# Side-chain swaps in an antibody Fv directed at FliT

The surface covered by the binder is a mostly helical patch of the flagellar protein FliT from Desulfovibrionaceae. It runs from the N-terminus along a helix bearing acidic and nonpolar side chains, and takes in charged residues from later in the chain. The binder is an antibody Fv with heavy and light chains. Every structure and binding outcome described here comes from computation, with no experimental measurement behind it.

Target sequence: MSQCMNLLAQALDAGERELECIASGEVDGIEEAAQERGRLIEEAWSLRETEQVSVDELLEKLQKLKSMQGKLSREARSLHSNLSEDISRMKKQGRRLAGYHKATKVTPLYSRFVSKQG

Starting Fv: VH: EVQLQESGPGLVKPSETLSLTCTVSGFSVTYFAVSWVRQPPGKGLEWLGVMFSDGNTNYNSVFKSRLTISKDNSKNQVSLKLSSVTAADTAVYYCARTFESSGRFAYWGQGTLVTVSS VL: DIVLTQSPDSLAVSLGERATINCRASESLTKDNINSLHWFQQKPGQPPKLLIYRASTRESGIPDRFSGSGSRTDFTLTISSLQAEDVAVYYCHQTFSSSQTFGGGTKVEIK

The predicted pose of the binder on its target:
Amino acid sequence: MSQCMNLLAQALDAGERELECIASGEVDGIEEAAQERGRLIEEAWSLRETEQVSVDELLEKLQKLKSMQGKLSREARSLHSNLSEDISRMKKQGRRLAGYHKATKVTPLYSRFVSKQG
Amino acid sequence: EVQLQESGPGLVKPSETLSLTCTVSGFSVTYFAVSWVRQPPGKGLEWLGVMFSDGNTNYNSVFKSRLTISKDNSKNQVSLKLSSVTAADTAVYYCARTFESSGRFAYWGQGTLVTVSS
Amino acid sequence: DIVLTQSPDSLAVSLGERATINCRASESLTKDNINSLHWFQQKPGQPPKLLIYRASTRESGIPDRFSGSGSRTDFTLTISSLQAEDVAVYYCHQTFSSSQTFGGGTKVEIK
């Protein structure tokens, strides 16, 4: 039994929730899911050295997390582009739309773990 | 909002190919898997297969020789084909969005009845 | 394929009483403390509704009278206080294998 592998599976689940929120435009859910994903990856990484972890299984999970990061980045870029256009139109109308700005950020911890090719 | 809608002919002749399409909205088939499940009248649920976001598939081993699941990313559609049908293939056919990590079938279409009859 | 055997086939329970449904798998569904066993409710004329996933986690919006437990080959769905709207057929579902399967179903009725 591996707690590290269990936590990585939960991180993938959080990533899927994050992706769902981005695709549906549920802005508040994006940050919550992204923070949970990063927390789970960090915790899993800290347990890795104390457990006997199969290298093949670990690589499989990390490759899935990298693929998930790719999907999240593509959707966040698309949302950011749409938001930039909306903000430009609203500036011409004298208004600001602050809520969407946060939804396009990429969590630094997540990026470190998912960028595994090196 | 997540929606899945099954469509296709309600009547199929024996020995022909049953062909159904699942059209989805509120998410992309490039981000989430879509599964097919059927239920013969008065009987239990039968899992048929899954189309993963990356284009890979898994099939129920009993149906594998007759079953093809494919998708069209641009139309956001997943299709089911079942060849050489008999009366035993009469069922309500459902598609459902599947979380690839947890295996959850949280969102289902309403189902479509397909009758195999001469 | 992994066979899921549900028991009983049908169950009659008085309102407010406990209903217990069992699902036994022909192989262990547990790896890394993850149970790939899920529970669905289905009412006539409706698609299945997810209640519990990974053996014990309630899906969002599911009342807390529904709970799941078990591991490896033996799993239980419990309805702690049966309500009228809980009359349905209940299915267990495994996603441990690439060829997924459902149990045969358990019909729950009011006594």
């Amino acid at each position: 039994m591996s707690q590290c592998m269990n936590l990585l599976a939960q991180a993938l689940d959080a990533g899927e929730r994050e992706l769902e929120c981005i695709a549906s435009g549920e802005v508040d859910g994006i940050e919550e899911a992204a923070q949970e994903r990063g927390r789970l990856i960090e915790e899993a990484w800290s347990l890795r050295e104390t457990e006997q972890v199969s290298v093949d299984e670990l690589l499989e999970k990390l490759q899935k997390l990298k693929s998930m990061q790719g999907k999240l980045s593509r959707e966040a870029r698309s949302l950011h582009s749409n938001l930039s256009e909306d903000i430009s139109r609203m500036k011409k109308q004298g208004r600001r739309l602050a809520g969407y700005h946060k939804a396009t950020k990429v969590t630094p911890l997540y990026s470190r773990f998912v960028s595994k090719q090196g | 909002e997540v929606q899945l809608q099954e469509s296709g002919p309600g009547l199929v002749k024996p020995s022909e190919t049953l062909s159904l399409t699942c059209t989805v909205s509120g998410f992309s088939v490039t981000y989430f898997a879509v599964s097919w499940v059927r239920q013969p009248p008065g009987k239990g649920l039968e899992w048929l297969g899954v189309m993963f976001s990356d284009g890979n598939t898994n099939y129920n081993s009993v149906f594998k020789s007759r079953l093809t699941i494919s998708k069209d990313n641009s139309k956001n559609q997943v299709s089911l084909k079942l060849s050489s049908v008999t009366a035993a293939d009469t069922a309500v056919y459902y598609c459902a969005r599947t979380f690839e990590s947890s295996g959850r079938f949280a969102y289902w279409g309403q189902g479509t009845l397909v009758t195999v009859s001469s | 394929d992994i066979v899921l055997t549900q028991s009983p086939d049908s169950l009659a329970v008085s309102l407010g009483e406990r209903a217990t449904i069992n699902c036994r798998a022909s192989e262990s569904l547990t790896k890394d403390n993850i149970n790939s066993l899920h529970w669905f409710q289905q009412k006539p004329g409706q698609p299945p509704k997810l209640l519990i996933y990974r053996a014990s986690t309630r899906e969002s919006g599911i009342p807390d009278r529904f709970s799941g437990s078990g591991s490896r080959t033996d799993f239980t769905l419990t309805i702690s206080s049966l309500q009228a709207e809980d009359v349905a057929v209940y299915y267990c579902h495994q996603t441990f294998s690439s060829s997924q399967t459902f149990g045969g179903g358990t019909k729950v009725e009011i006594k």

Numbering is sequential along each chain and follows no antibody scheme. Binder residues are marked heavy or light. Each variant carries one swap and is compared with the parent sequence, meaning the best design up to that point.

## Heavy-chain loops over the helical face

Heavy F32E replaces a CDR-H1 phenylalanine that packs against target Leu19. When binding is modelled for this variant, the result is a large loss relative to the parent sequence. No reliable bound arrangement emerges. A carboxylate is probably a poor partner for leucine, particularly with the acidic target residues Glu16 and Glu20 nearby.

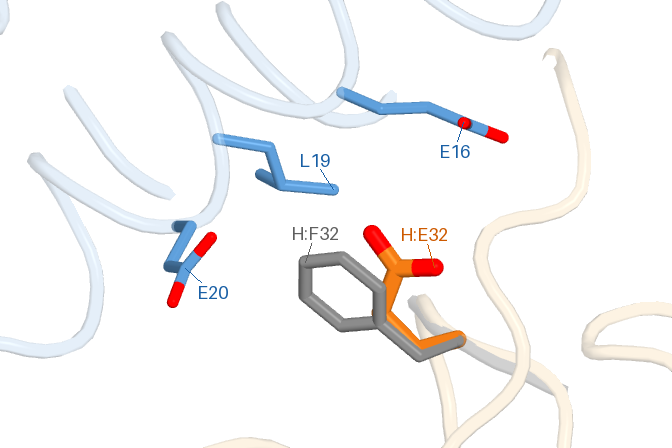
Heavy F32E, laid onto the parent's pose near target Glu16, Leu19 and Glu20, with the old side chain in gray, the new one in orange and target residues in blue. Here and below, any dashes link polar atoms that lie close in one sampled model; the text follows the consensus of the predictions, so the two can differ.

Heavy F32I exchanges the same ring on target Leu19 for a branched aliphatic group. Upon this swap, the complex is predicted to form far less readily. The Fv again cannot be placed with confidence. Nonpolar character alone thus appears insufficient, and the site may need the reach or flat face of phenylalanine.

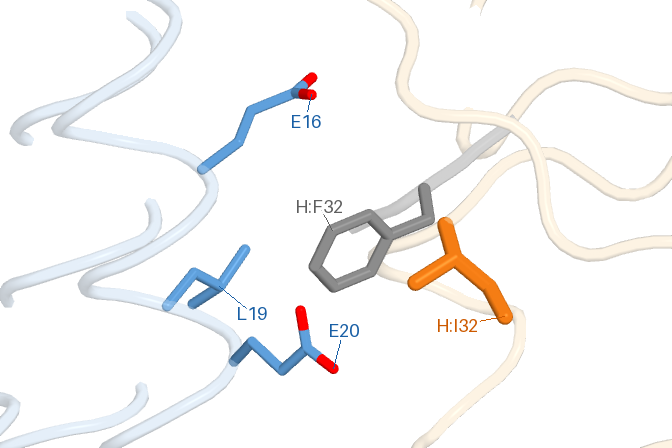
Heavy F32I, with target Glu16, Leu19 and Glu20.

Heavy Y31K alters the adjacent tyrosine, which lies against target Lys71 and Glu75 and hydrogen-bonds to the latter. The bottom line is much poorer predicted binding, with no dependable model of the complex. Lysine could in principle pair with Glu75, but it also brings a positive charge near Lys71 and probably packs less well against the hydrocarbon stems of these target residues.

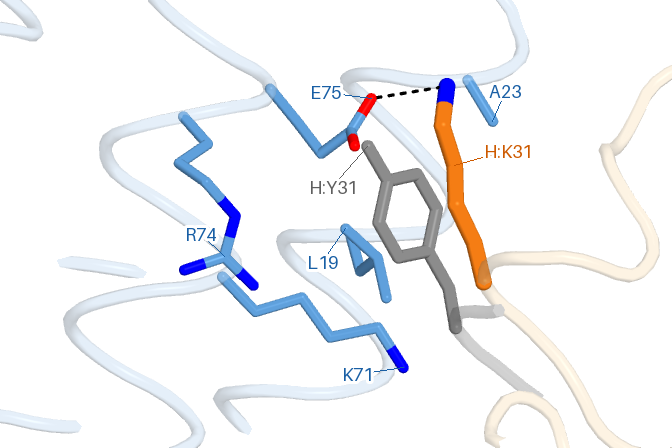
Heavy Y31K, with target Leu19, Ala23, Lys71, Arg74 and Glu75.

Heavy S102G removes the side chain of a CDR-H3 serine whose backbone hydrogen-bonds to target Asp13. With this swap, the binder is expected to end up binding far worse, and its position on the target becomes uncertain. Glycine retains the backbone groups needed for that bond, so the cost may come from a loop that holds its shape less well.

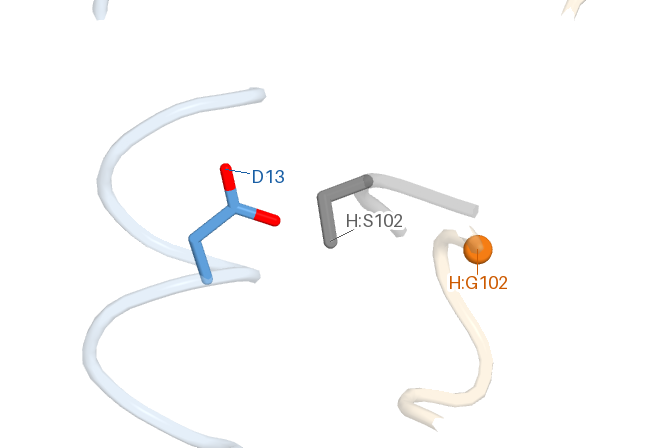
Heavy S102G, with target Asp13.

Heavy F99V shortens a CDR-H3 residue that rests on target Glu16 and Glu20. Predicted binding shows a large loss against the parent sequence, and no trustworthy pose is obtained. Glutamates offer methylene groups for packing as well as charged tips. Valine, short and branched next to the backbone, plausibly cannot reach across them.

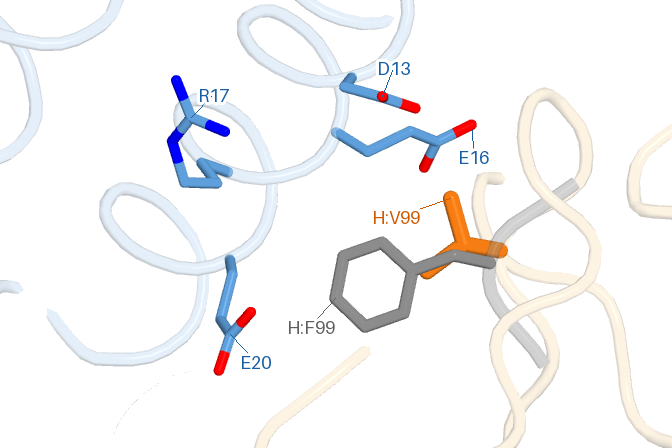
Heavy F99V, with target Asp13, Glu16, Arg17 and Glu20.

## Around Asp13, Glu20 and the target's N-terminus

Light Y53W enlarges a framework tyrosine that has no persistent contact with the target. Upon this swap, the modelled complex forms far more readily, and the variant becomes the parent sequence. Light Trp53 packs against target Asp13. Heavy Ser101 also gains packing on Asp13 and a further hydrogen bond to target Glu16. The larger indole probably spans a gap that tyrosine leaves open, and may help seat CDR-H3 against the helix.

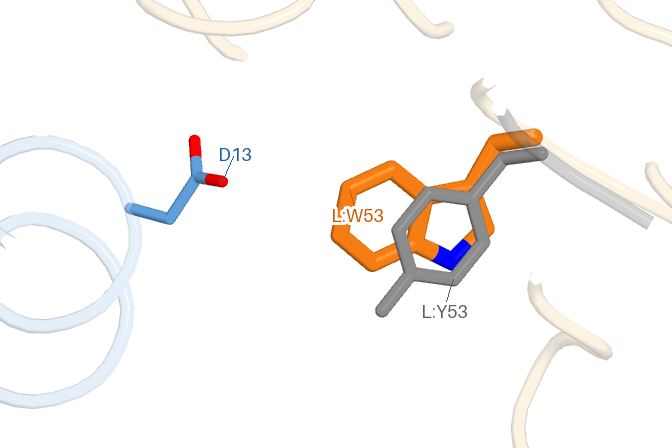
Light Y53W, with target Asp13.

Light N33G deletes a CDR-L1 side chain that packs on target Met1. The net result is essentially unaffected predicted binding, so the parent sequence stands. Light Gly33 only grazes target Met1 and Asn6. Packing on the end of the target chain, which is likely to be mobile, seems to contribute little.

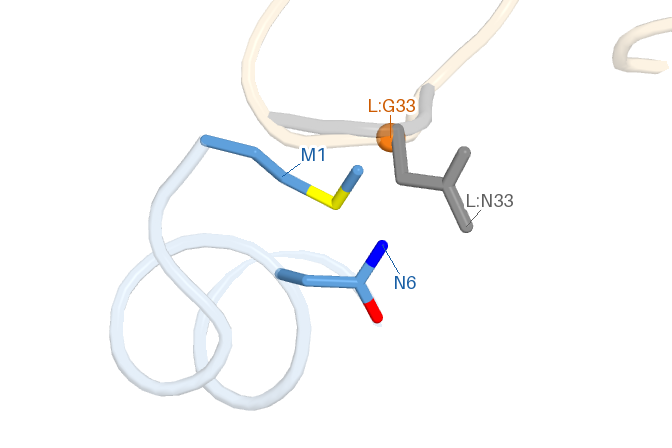
Light N33G, with target Met1 and Asn6.

Heavy Y107F removes the hydroxyl from a CDR-H3 tyrosine that hydrogen-bonds to target Glu20. Here the binder is predicted to bind about as well as before, and the swap is not kept. Heavy Phe107 makes only marginal contact with Glu20. The hydrogen bond appears dispensable, perhaps because that carboxylate has other partners in water and heavy Arg97.

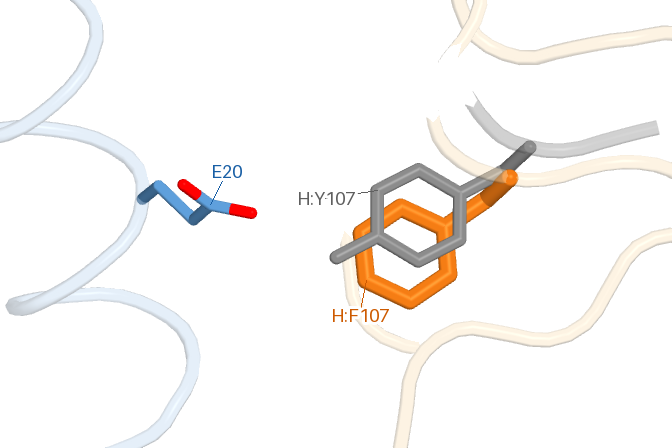
Heavy Y107F, with target Glu20.

Light N33V puts a branched nonpolar residue in place of the asparagine on target Met1. Modelled binding for this variant falls far below that of the parent sequence. Light Val33 packs on target Met1 and Asn6, and light Ile34 gains contact with target Ala9. However, light Asp32 loses its hydrogen bond to the backbone of target Ser2 and its own backbone bond to target Asn6. Asparagine and glycine both accept backbone angles that valine disfavors, so valine may reshape the loop at the expense of these bonds.

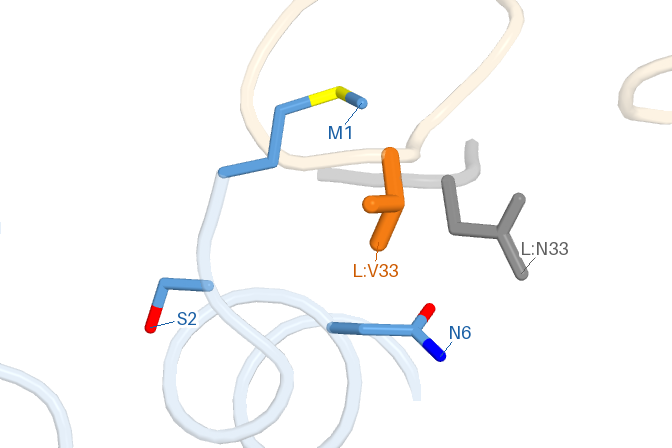
Light N33V, with target Met1, Ser2 and Asn6.

## CDR-H1 between Leu19 and Lys71

Heavy Y31E replaces a tyrosine that, in the current parent sequence, packs on target Leu19, Lys71 and Glu75 and bonds to Lys71 through its backbone. Upon this swap, the complex is expected to form much less readily, and no convincing bound geometry is found. With lysine also having fared badly, the site seems to disfavor charge of either sign. Either charge would have a like-charged target neighbor and would sit close to the nonpolar Leu19.

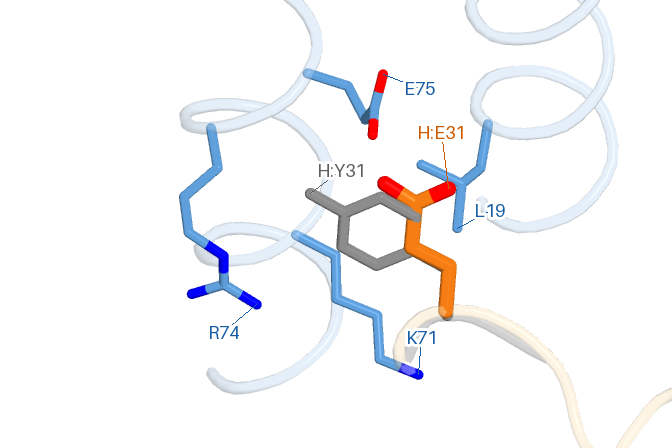
Heavy Y31E, laid onto the parent's pose, with target Leu19, Lys71, Arg74 and Glu75.

Heavy Y31I substitutes isoleucine for the same tyrosine on target Leu19, Lys71 and Glu75. The bottom line is improved predicted binding, and the swap joins light Y53W in the parent sequence. Heavy Ile31 packs on the same residues and keeps the backbone hydrogen bond to Lys71, so the contacts alone do not explain the gain. A compact, uncharged side chain may fit more snugly among the leucine and the stems of its charged neighbors. Neither the ring nor the hydroxyl appears necessary.

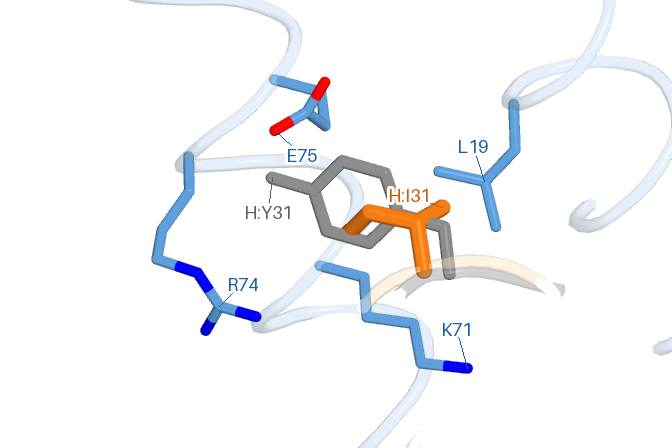
Heavy Y31I, with target Leu19, Lys71, Arg74 and Glu75.

## CDR-L1 at the start of the target helix

Light I34F introduces a ring where isoleucine packs on target Asn6. The binder ends up binding worse in the prediction, and the isoleucine stays. Light Phe34 touches more of the target, reaching Ala9 and Gln10 as well as Asn6. The wider contact brings no benefit, possibly because the ring crowds the helix or shields polar groups from water.

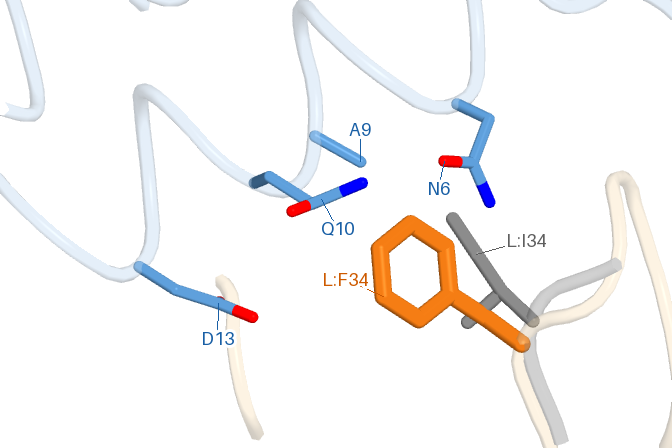
Light I34F, with target Asn6, Ala9, Gln10 and Asp13.

Light I34L moves the branch point of the same side chain on target Asn6 without changing its size. Computed binding is on a par with the parent sequence, which is retained. Light Leu34 packs on Asn6 as isoleucine does. A medium-sized aliphatic group seems sufficient here, whichever way it branches.

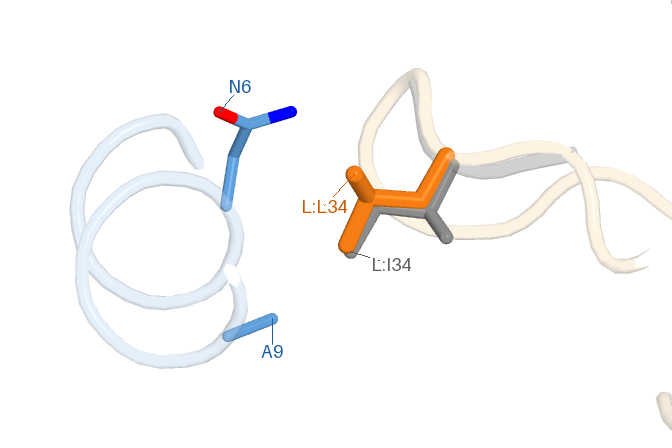
Light I34L, with target Asn6 and Ala9.

Light N33G is examined again, now in the parent sequence carrying heavy Ile31, where the asparagine merely brushes target Met1 and Asn6. Upon this swap, the complex is predicted to form about as readily, and the asparagine is kept. Glycine is in equally faint contact with those residues. This supports the inference that the position matters more for loop shape than for side-chain contact.

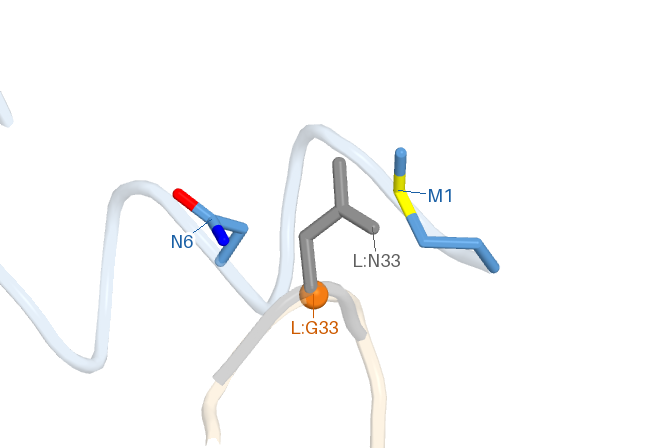
Light N33G in the updated parent sequence, with target Met1 and Asn6.

## Heavy-chain contacts with Glu20 and Lys71

Heavy R97K changes the basic residue at the base of CDR-H3 that forms a salt bridge with target Glu20. The outcome is improved predicted binding, and the swap is carried into the parent sequence. Heavy Lys97 keeps the salt bridge, so no new contact accounts for the difference. Its smaller charged group may fit beside the carboxylate more easily than the broad guanidinium of arginine.

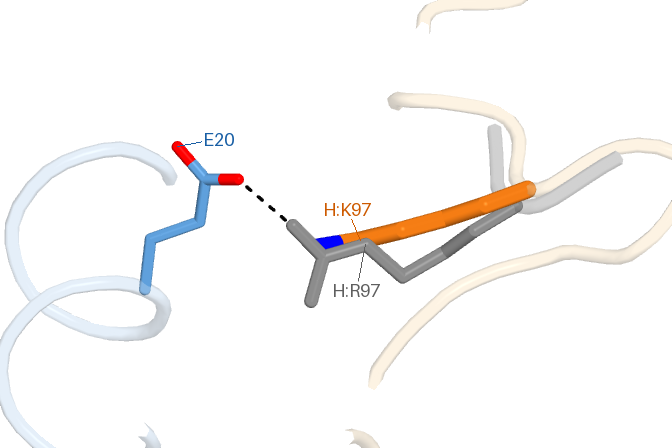
Heavy R97K, with target Glu20.

Heavy S53Q lengthens a CDR-H2 residue that hydrogen-bonds to target Lys71. As for this swap, the binder is expected to bind far worse, and the serine remains. Heavy Gln53 hardly meets Lys71, which also loses its backbone hydrogen bond from heavy Ile31 and its salt bridge with heavy Glu100. Heavy Ser101 stops packing on target Asp13.

New hydrogen bonds, from the heavy Ser102 backbone to target Asp13 and Glu16 and from heavy Tyr107 to target Glu20, do not compensate. The longer side chain probably displaces Lys71 from the groups that surround it.

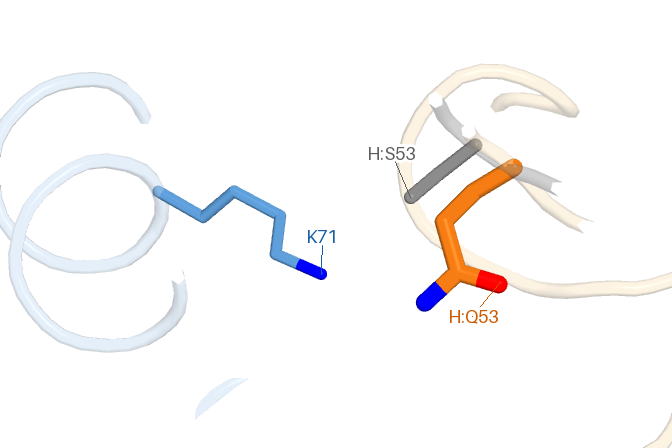
Heavy S53Q, with target Lys71.

Heavy F99L replaces the ring on target Glu16 and Glu20 with leucine. The modelled result is parity with the parent sequence, which is left unchanged. Heavy Leu99 packs on the same glutamates. Set beside the valine result, obtained on the starting Fv, this suggests that the position needs nonpolar reach more than aromaticity.

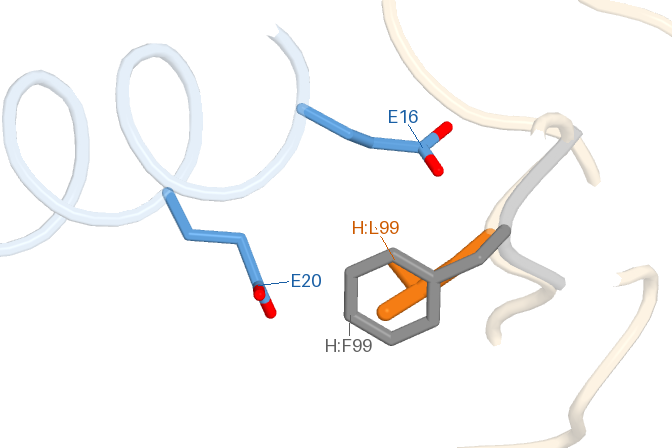
Heavy F99L, with target Glu16 and Glu20.

## The resulting interface

The best design overall combines light Y53W, heavy Y31I and heavy R97K. It is predicted to bind far better than the starting Fv, and its interface is modelled with confidence.

Final Fv: VH: EVQLQESGPGLVKPSETLSLTCTVSGFSVTIFAVSWVRQPPGKGLEWLGVMFSDGNTNYNSVFKSRLTISKDNSKNQVSLKLSSVTAADTAVYYCAKTFESSGRFAYWGQGTLVTVSS VL: DIVLTQSPDSLAVSLGERATINCRASESLTKDNINSLHWFQQKPGQPPKLLIWRASTRESGIPDRFSGSGSRTDFTLTISSLQAEDVAVYYCHQTFSSSQTFGGGTKVEIK

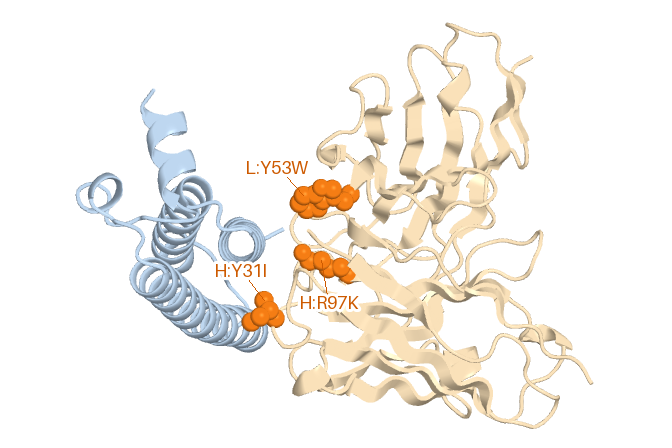
The whole final complex, with the target in pale blue, the binder in pale orange and the side chains that differ from the start as orange spheres.

The predictions favor uncharged packing against this target, even where its residues are charged. Light position 53 does best with tryptophan reaching target Asp13, the largest gain seen. Heavy position 31 prefers isoleucine against target Leu19, Lys71 and Glu75, and heavy position 32 favors its phenylalanine on Leu19. Heavy position 99 accepts phenylalanine or leucine over target Glu16 and Glu20, while light position 34 accepts isoleucine or leucine on target Asn6.

Among polar residues, the models favor lysine at heavy 97 for target Glu20, a small serine at heavy 53 for target Lys71, and the serine at heavy 102. Heavy Glu100 and Ser101 and light Lys31, Asp32 and Arg54 supply further hydrogen bonds and salt bridges, although none of them is varied. The hydroxyl of heavy Tyr107 and the side chain of light Asn33 appear expendable.

The predictions argue against either charge at heavy 31, glutamate or isoleucine at heavy 32, valine at heavy 99 or light 33, glycine at heavy 102, and the extra bulk of glutamine at heavy 53 or phenylalanine at light 34. They also disfavor added contacts that come at the cost of the bonds holding target Lys71 or the target's N-terminal segment.